# Side-chain changes in an antibody Fv against a Pseudomonas DNA-binding protein

The target, a DNA-binding protein from Pseudomonas or one domain of it, has the sequence: MPQEKIDLLRLQKPIRDEMNDLLRALNAASTREDIEAERAIQIESIQALQNTKRLRPADAEALFIIFDDAAEAKLENLP

The starting antibody Fv is: VH: EVQLVESGGGLVQPGGSLRLSCAASGFTLLITGMNWVRQAPGKGLEWVGEILILDDYYTTHYAESVKGRFTISRDDSKNSLYLQMNSLKTEDTAVYYCARELLEEDEDGTEYLTLDPWGQGTTVTVSS VL: DIVMTQTPLSLSVTPGQPASISCKSSQSLSKDNYGTGINWVLQKPGQSPQRLIYETSNRYSGVPDRFSGSGSGTDFTLKISRVEAEDVGVYYCMQFLLSITFGQGTKLEIK

The predicted pose of the binder on its target:
């Protein structure tokens, strides 16, 4: 589960809180358009932390995978 | 008991290859961060690289001094990690440790990162 | 990468006397809501490193009260109020903000 994977990462609390907000927004999305919009926000947010040297490369890669898998699972379960 | 045991060290010529193992017991390598740290004779600790295991996949990152030559991987069936070292140089001579990285919380609610446990180390000698 | 610089690199202390070790990081380890303290580890002769201090100033369980840590930003200090023979070894500071890096180590000896 994406929340469980985020909880077990070695993220500082401010970063973990930002990731939890991103996941909450994805979970609230109900259309393809809204899910794809959240996906774009996730990529942009993680890249910003990486580019400002606040996120270790291995953690950034892990987060990209976690959120991509979560978004794909939501898209597959759309009616 | 949580324990890490390194093995596979030895004598190798420059340009050669060697694979180190890190066997974990007392916990499973399902969702965990692991680091390789080395110590050249008479020198300080140097971080080599990390693996972040995310159940069915993992991510890795390496120190610039070893990038492209060293690869960290896992073997789920043996609850173990490997450090594949290629194109070895005399500068790679060191004791190699594996260590588990954790985010812990104390009684006052302070969260902190730590390396625990460390293995006992395995010695790699790269010499003509 | 964040460079951690320790001074002194070697320290020779009469038993019962204090010791102080400085660690400086090449960039601030605390930025508003993003940051972490440092850890201190001790490597006794012939042993793997062992945990001493987490988050700048907190002792791990079993670490004697004579060890104390302080600092913020780029400047950190480990103090031993009264050095004992069992304190011999090499002390390293380290950071987890980015890829882990260690100070060069400070060798503590008894004179």
């Amino acid at each position: 589960m994406p929340q469980e994977k985020i909880d077990l990462l070695r993220l500082q609390k401010p970063i973990r809180d930002e990731m939890n907000d991103l996941l909450r927004a994805l979970n609230a999305a109900s259309t393809r358009e809204d899910i794809e919009a959240e996906r774009a926000i996730q990529i942009e947010s993680i890249q910003a932390l990486q580019n400002t040297k606040r996120l270790r490369p291995a953690d950034a890669e892990a987060l990209f995978i976690i959120f991509d898998d979560a978004a794909e699972a939501k898209l597959e379960n759309l009616p | 008991e949580v324990q890490l045991v390194e093995s596979g060290g030895g004598l190798v010529q420059p340009g050669g290859s060697l694979r180190l193992s890190c066997a974990a017991s007392g916990f499973t390598l399902l969702i965990t961060g692991m680091n390789w740290v080395r110590q050249a004779p008479g020198k300080g600790l140097e971080w080599v690289g990390e693996i972040l295991i995310l159940d069915d996949y993992y991510t890795t990152h390496y120190a610039e001094s070893v990038k492209g030559r060293f690869t960290i991987s896992r073997d789920d069936s043996k609850n173990s990690l490997y450090l594949q070292m290629n194109s070895l140089k005399t500068e790679d001579t060191a004791v190699y440790y594996c260590a588990r990285e954790l985010l812990e919380e104390d009684e006052d609610g302070t969260e902190y990162l730590t390396l625990d446990p460390w293995g006992q180390g395995t010695t790699v000698t790269v010499s003509s | 990468d964040i460079v951690m610089t320790q001074t002194p690199l070697s320290l020779s202390v009469t038993p019962g006397q204090p010791a102080s070790i400085s660690c400086k990081s090449s960039q601030s380890l605390s930025k508003d809501n993003y940051g972490t303290g440092i850890n201190w580890v001790l490597q006794k002769p012939g042993q793997s490193p062992q945990r001493l201090i987490y988050e700048t100033s907190n002792r791990y369980s079993g670490v004697p009260d004579r060890f104390s840590g302080s600092g913020s930003g780029t400047d950190f200090t480990l103090k031993i109020s009264r050095v004992e023979a069992e304190d011999v070894g090499v002390y390293y500071c380290m950071q987890f903000l980015l890829s882990i890096t260690f100070g060069q180590g400070t060798k503590l000896e008894i004179k």

The site spans two largely helical stretches of the target, Glu4 to Arg16 and Arg54 to Asp69. Loops present Leu9, Arg10, Gln12 and Arg56, while helices carry Lys5, Leu8, Arg16, Ala62, Ile65 and Asp69.

Every effect on binding described here, like every structure, is computed rather than measured. Numbering is sequential along each chain, and antibody residues are marked heavy-chain or light-chain. Each mutant is built on the current lead, initially the starting design.

## Heavy-chain L113K + light-chain G35R

Our model estimates that L113K + G35R diminishes binding. Heavy-chain Leu113 rests against target Arg10, whereas the lysine loses that contact and approaches target Arg56, probably at an electrostatic cost. Light-chain Arg35 finds no stable partner.

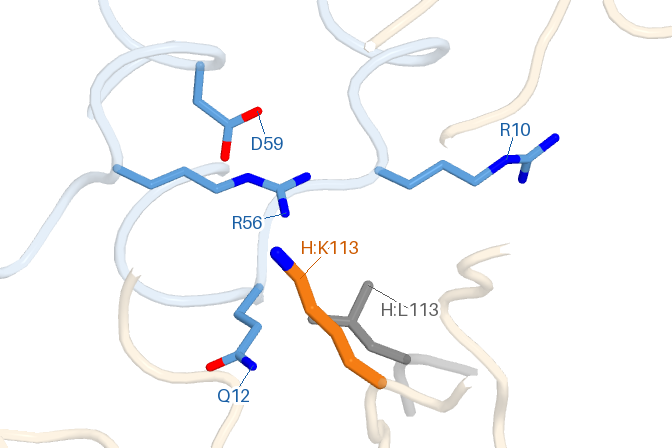
Heavy-chain L113K, with the old side chain in gray, the new one in orange, and target Arg10, Gln12, Arg56 and Asp59 in blue. These views use one predicted model apiece and draw its polar contacts as dashes; the description keeps to bonds found in a majority of the models.

## Heavy-chain L52I + light-chain G35N

The sequence containing L52I + G35N is predicted to bind about as tightly as the current lead, and is not adopted. Heavy-chain Ile52 trades target Leu9 for Arg10 and Ala58, while heavy-chain Glu50 loses its salt bridge to Arg10, so gains and losses may cancel. Light-chain position 35 still only grazes target Gln12.

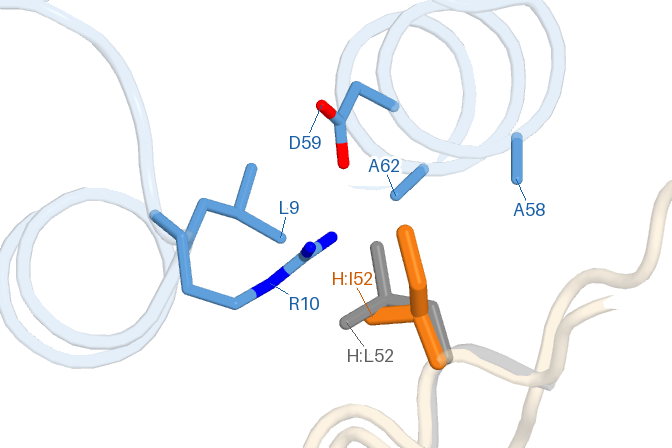
Heavy-chain L52I beside target Leu9, Arg10, Ala58 and Asp59.

## Heavy-chain E50L + D56R + light-chain G35R + L97Y

Benchmarked against the current lead, the E50L + D56R + G35R + L97Y mutant ranks lower for predicted binding. Target Arg10 loses its salt bridges to heavy-chain Glu50 and Glu101, plausibly leaving its charge poorly compensated. Light-chain Arg35 pairs with target Asp59, but also lies near the like-charged target Arg56.

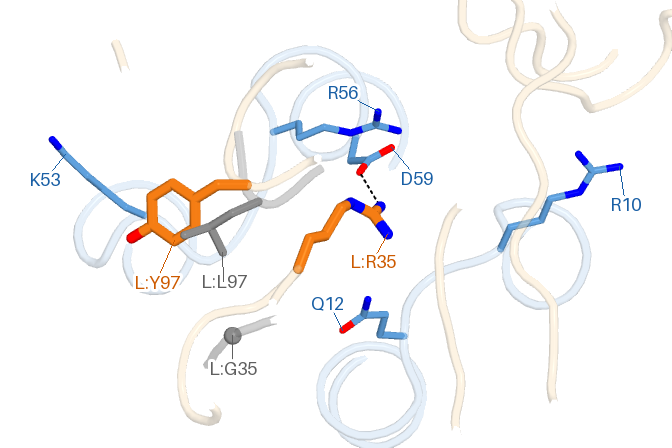
Light-chain G35R + L97Y near target Gln12, Lys53, Arg56 and Asp59, with the old binder superposed on the new pose.

## Heavy-chain I31V + Y57R + light-chain D32E + N33D

Predicted affinity for the I31V + Y57R + D32E + N33D mutant goes up, and it becomes the current lead. In CDR-H2, heavy-chain Arg57 preserves the tyrosine's packing against target Ile65 and adds a salt bridge to Asp69. Arginine's aliphatic stem and charged tip suit these neighbours on the helix, although its contribution is not isolated. Heavy-chain Val31 still meets target Leu8, and neither new light-chain residue makes a lasting contact.

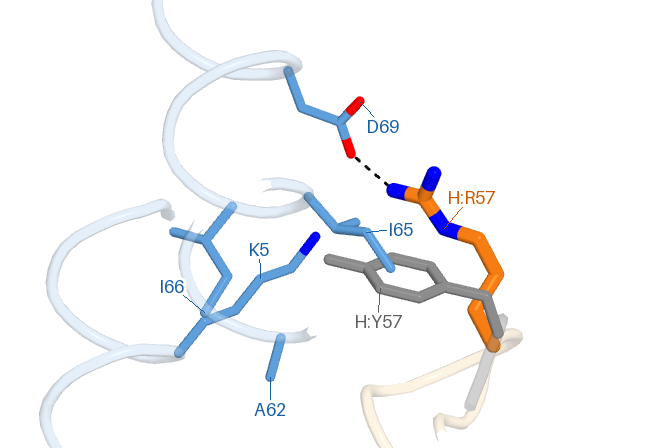
Heavy-chain Y57R beside target Ile65, Ile66 and Asp69.

## Heavy-chain E111D + light-chain F96Y

One would expect the E111D + F96Y mutant to bind more tightly than the current lead, and both changes are carried forward. The shorter heavy-chain Asp111 keeps the salt bridge to target Arg16. Light-chain residue 96 moves its backbone hydrogen bond from target Arg56 to Arg10, against which it now also packs. The pose shifts, bringing heavy-chain Val31 onto target Glu4 and Lys5, and heavy-chain Leu54 onto Lys5. Either change could be responsible.

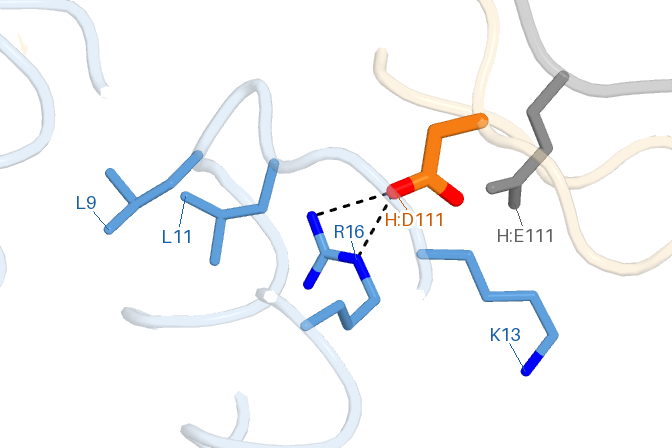
Heavy-chain E111D near target Leu11, Lys13 and Arg16.

## Light-chain Y96L + L98I

Modelling suggests that Y96L + L98I may render the antibody far less potent at binding. Light-chain Leu96 keeps the backbone hydrogen bond to target Arg10 but not the tyrosine's packing, and light-chain position 98 loses its own backbone bond there. Heavy-chain Leu103 also leaves Arg10, suggesting that enclosing this arginine matters.

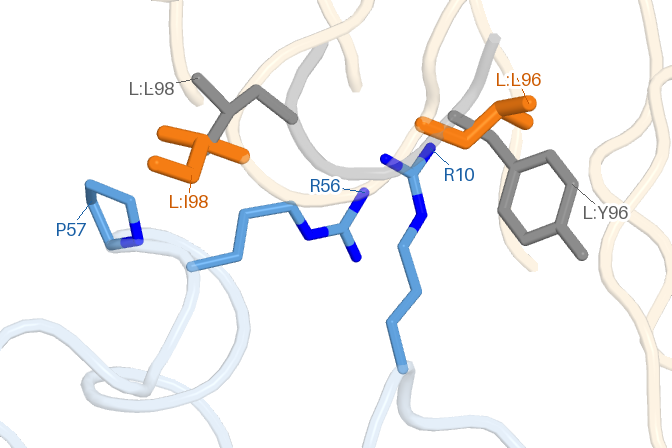
Light-chain Y96L + L98I beside target Arg10, Arg56 and Pro57.

## Heavy-chain L103K + G109Y

Our model estimates that L103K + G109Y greatly diminishes binding. In CDR-H3, heavy-chain Leu103 covers target Leu9 and Arg10. The lysine instead hydrogen-bonds to the backbone of target Asp7 and sits near Arg16, probably compounding lost packing with repulsion. Heavy-chain Tyr109 gains no firm contact.

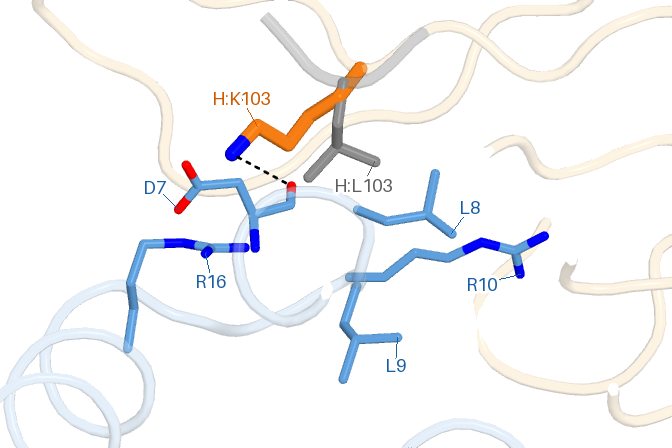
Heavy-chain L103K among target Asp7, Leu9, Arg10 and Arg16.

## Heavy-chain E50D + R57Q

The sequence containing E50D + R57Q is predicted to bind much more loosely. Heavy-chain Glu50 bridges target Arg10 and Arg56, but the shorter aspartate reaches only Arg56. Heavy-chain Gln57 stays against target Ile65 while reducing the Asp69 salt bridge to a hydrogen bond. Reach, charge or both may account for the loss.

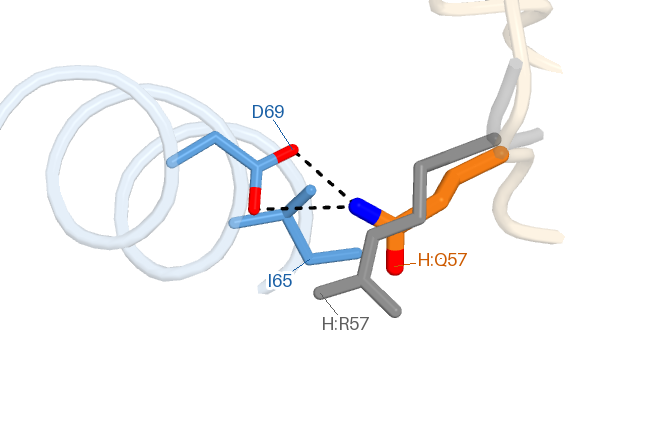
Heavy-chain R57Q beside target Ile65 and Asp69.

## Heavy-chain D55E + light-chain Y96R

Against the current lead, the D55E + Y96R mutant ranks far lower for predicted binding. Light-chain Arg96 abandons target Arg10, pairing with Asp59 but pressing against the positive Arg56. The pose shifts and heavy-chain Glu50 also releases Arg10. Heavy-chain position 55 remains marginal to the interface, making Y96R the likelier cause.

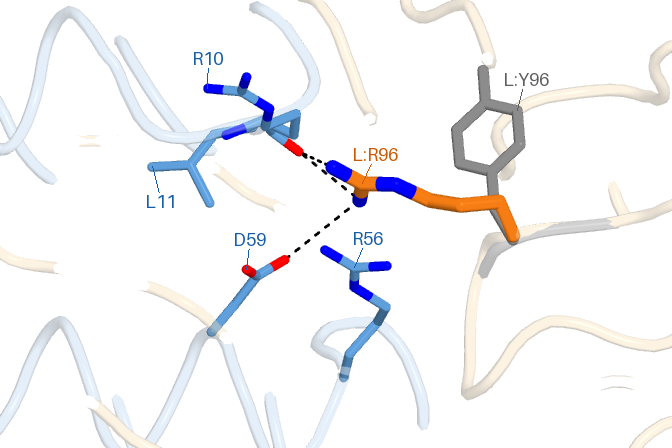
Light-chain Y96R near target Arg10, Arg56 and Asp59, with the old binder superposed on the new pose.

## Heavy-chain V31K + D111Y

Predicted affinity for the V31K + D111Y mutant falls sharply. Heavy-chain Tyr111 contacts target Arg10 and Gln12 but cannot replace the salt bridge to Arg16. Heavy-chain Lys31 retains target Leu8 while losing Glu4 and Lys5. In the altered pose, heavy-chain Glu50 also parts from Arg10, so lost charge pairing is a plausible explanation.

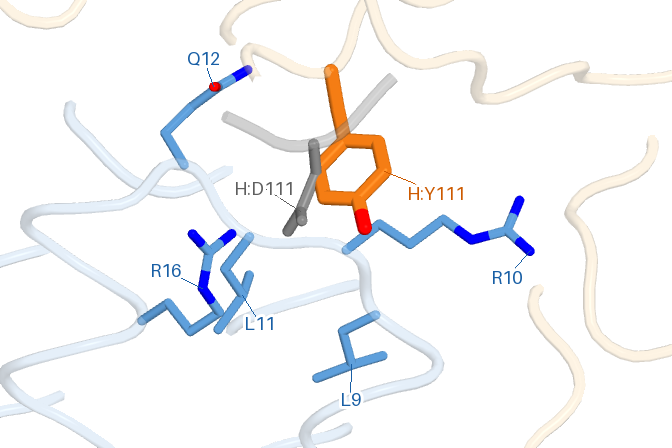
Heavy-chain D111Y near target Arg10, Gln12 and Arg16.

## Heavy-chain D55I + R57N

One would expect the D55I + R57N mutant to bind far more weakly than the current lead. The model cannot place it reliably, so its contacts offer no explanation. On chemical grounds, a short, neutral asparagine cannot reproduce the salt bridge between heavy-chain Arg57 and target Asp69.

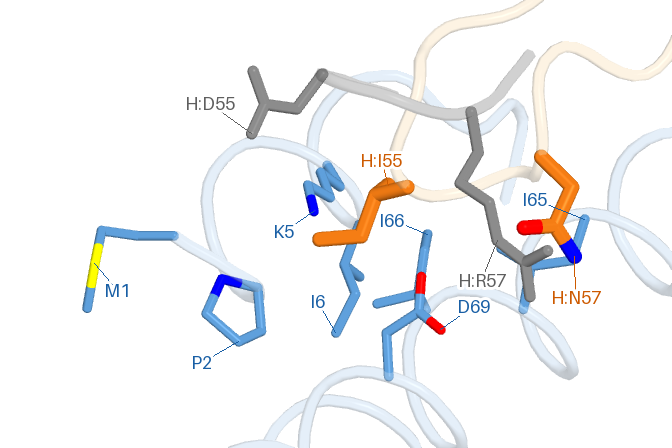
Heavy-chain D55I + R57N, superposed on the earlier design's pose, near target Lys5, Ile65 and Asp69.

## Heavy-chain T32S + L103Q + light-chain Y34G + L98D

As modelled, T32S + L103Q + Y34G + L98D may render the antibody less potent at binding. Heavy-chain Gln103 exchanges packing for hydrogen bonds to the target backbone at Asp7 and Leu9. Removing light-chain Tyr34 sacrifices its contacts with target Gln12 and Arg54, though light-chain Glu32 takes over both partners, perhaps softening the loss. The other two positions keep their previous roles.

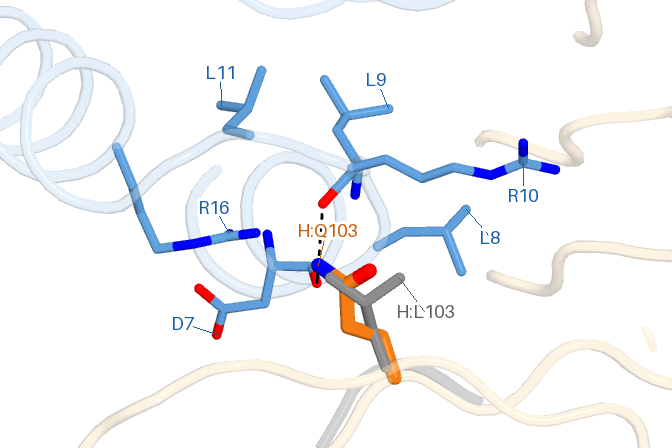
Heavy-chain L103Q among target Asp7, Leu9 and Arg10.

## Heavy-chain V31I + D111E + L113F + light-chain Y96F

Our model estimates that V31I + D111E + L113F + Y96F, which restores three starting residues, diminishes binding. Light-chain Phe96 leaves target Arg10 for a backbone bond to Arg56, and heavy-chain Ile31 loses target Glu4. Heavy-chain Glu111 still pairs with target Arg16. Heavy-chain Phe113 adds contact with target Gln12, apparently too little to compensate.

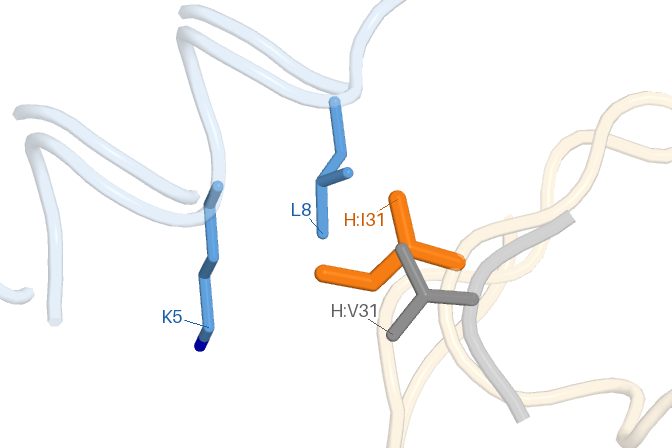
Heavy-chain V31I beside target Lys5 and Leu8, with the old binder superposed on the new pose.

## Heavy-chain T59S + L113I

The sequence containing T59S + L113I is predicted to bind far more loosely. Local contacts do not explain this: heavy-chain Ile113 still meets target Arg10, and heavy-chain Ser59 keeps target Glu61 while gaining a bond to the Ala58 backbone. The cost may lie in a shifted pose, which draws heavy-chain Val31 and Leu54 away from target Lys5.

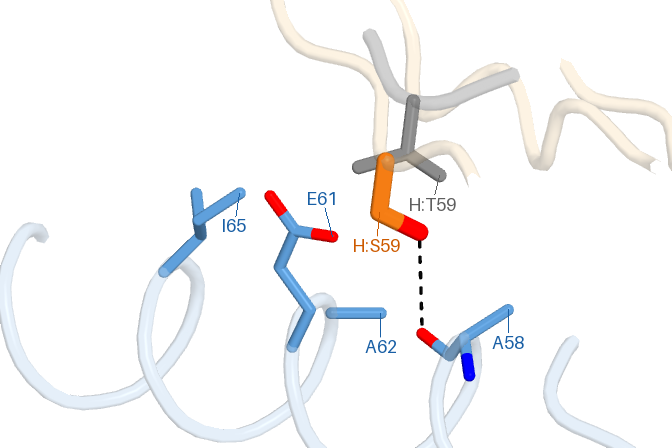
Heavy-chain T59S beside target Ala58, Glu61 and Ala62.

## Heavy-chain L30S + L103S + light-chain Y34G + L97G

Benchmarked against the current lead, the L30S + L103S + Y34G + L97G mutant ranks far lower for predicted binding. Heavy-chain Ser103 bonds to the target Asp7 backbone but no longer covers Leu9 and Arg10, while light-chain Gly34 loses the tyrosine's hold on target Gln12 and Arg54. New polar contacts, including a backbone bond from light-chain Gly97 to Arg10, seem insufficient to replace that packing. Heavy-chain position 30 remains unengaged.

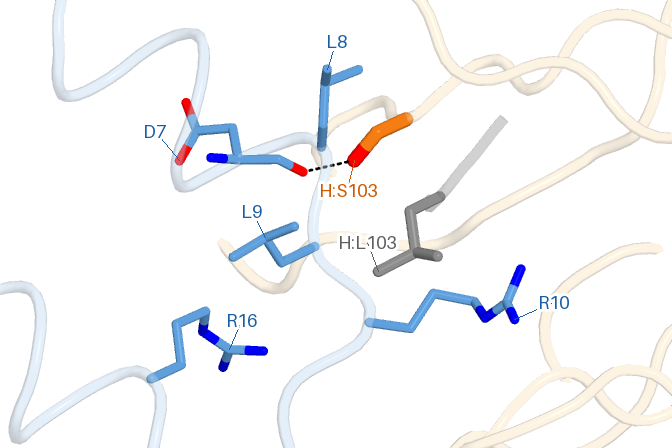
Heavy-chain L103S among target Asp7, Leu9 and Arg10.

## The final design and what the target favors

The best design carries heavy-chain I31V + Y57R + E111D and light-chain D32E + N33D + F96Y. It is predicted to bind far better than the starting design, with a confidently modelled interface.

Its sequence is: VH: EVQLVESGGGLVQPGGSLRLSCAASGFTLLVTGMNWVRQAPGKGLEWVGEILILDDRYTTHYAESVKGRFTISRDDSKNSLYLQMNSLKTEDTAVYYCARELLEEDEDGTDYLTLDPWGQGTTVTVSS VL: DIVMTQTPLSLSVTPGQPASISCKSSQSLSKEDYGTGINWVLQKPGQSPQRLIYETSNRYSGVPDRFSGSGSGTDFTLKISRVEAEDVGVYYCMQYLLSITFGQGTKLEIK

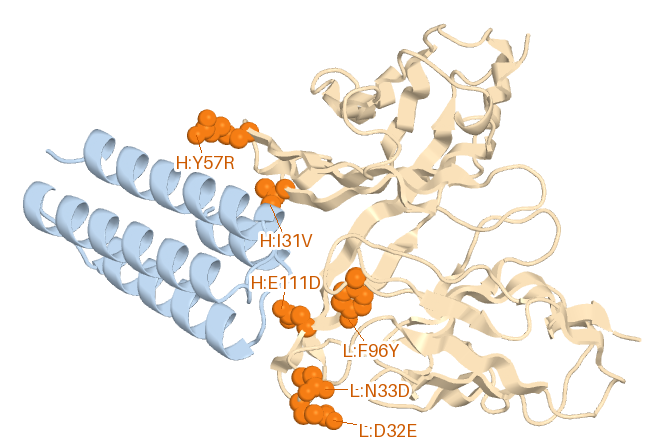
The final complex, with the target in pale blue, the antibody in pale orange and side chains that differ from the start as orange spheres.

Because every mutant combines changes, preferences at single positions remain inferences. The predictions chiefly favor surrounding target Arg10. Heavy-chain Glu50 and Glu101 supply negative charge, with Glu50 long enough to reach target Arg56 as well. Heavy-chain Leu103 and Leu113 and light-chain Tyr96 supply nonpolar and aromatic packing, and the light-chain backbone at 96 and 98 adds hydrogen bonds.

Around this centre, they favor an acid at heavy-chain 111 for target Arg16, arginine at heavy-chain 57 for target Ile65 and Asp69, and tyrosine at light-chain 34 for target Gln12 and Arg54. Nonpolar heavy-chain Val31 and Leu54 lie against the target's helices.

The predictions disfavor positive side chains near the target's arginines, polar replacements for heavy-chain Leu103, and loss of the ring at light-chain 96. Even conservative changes warrant caution, since they can shorten a side chain's reach or shift the pose.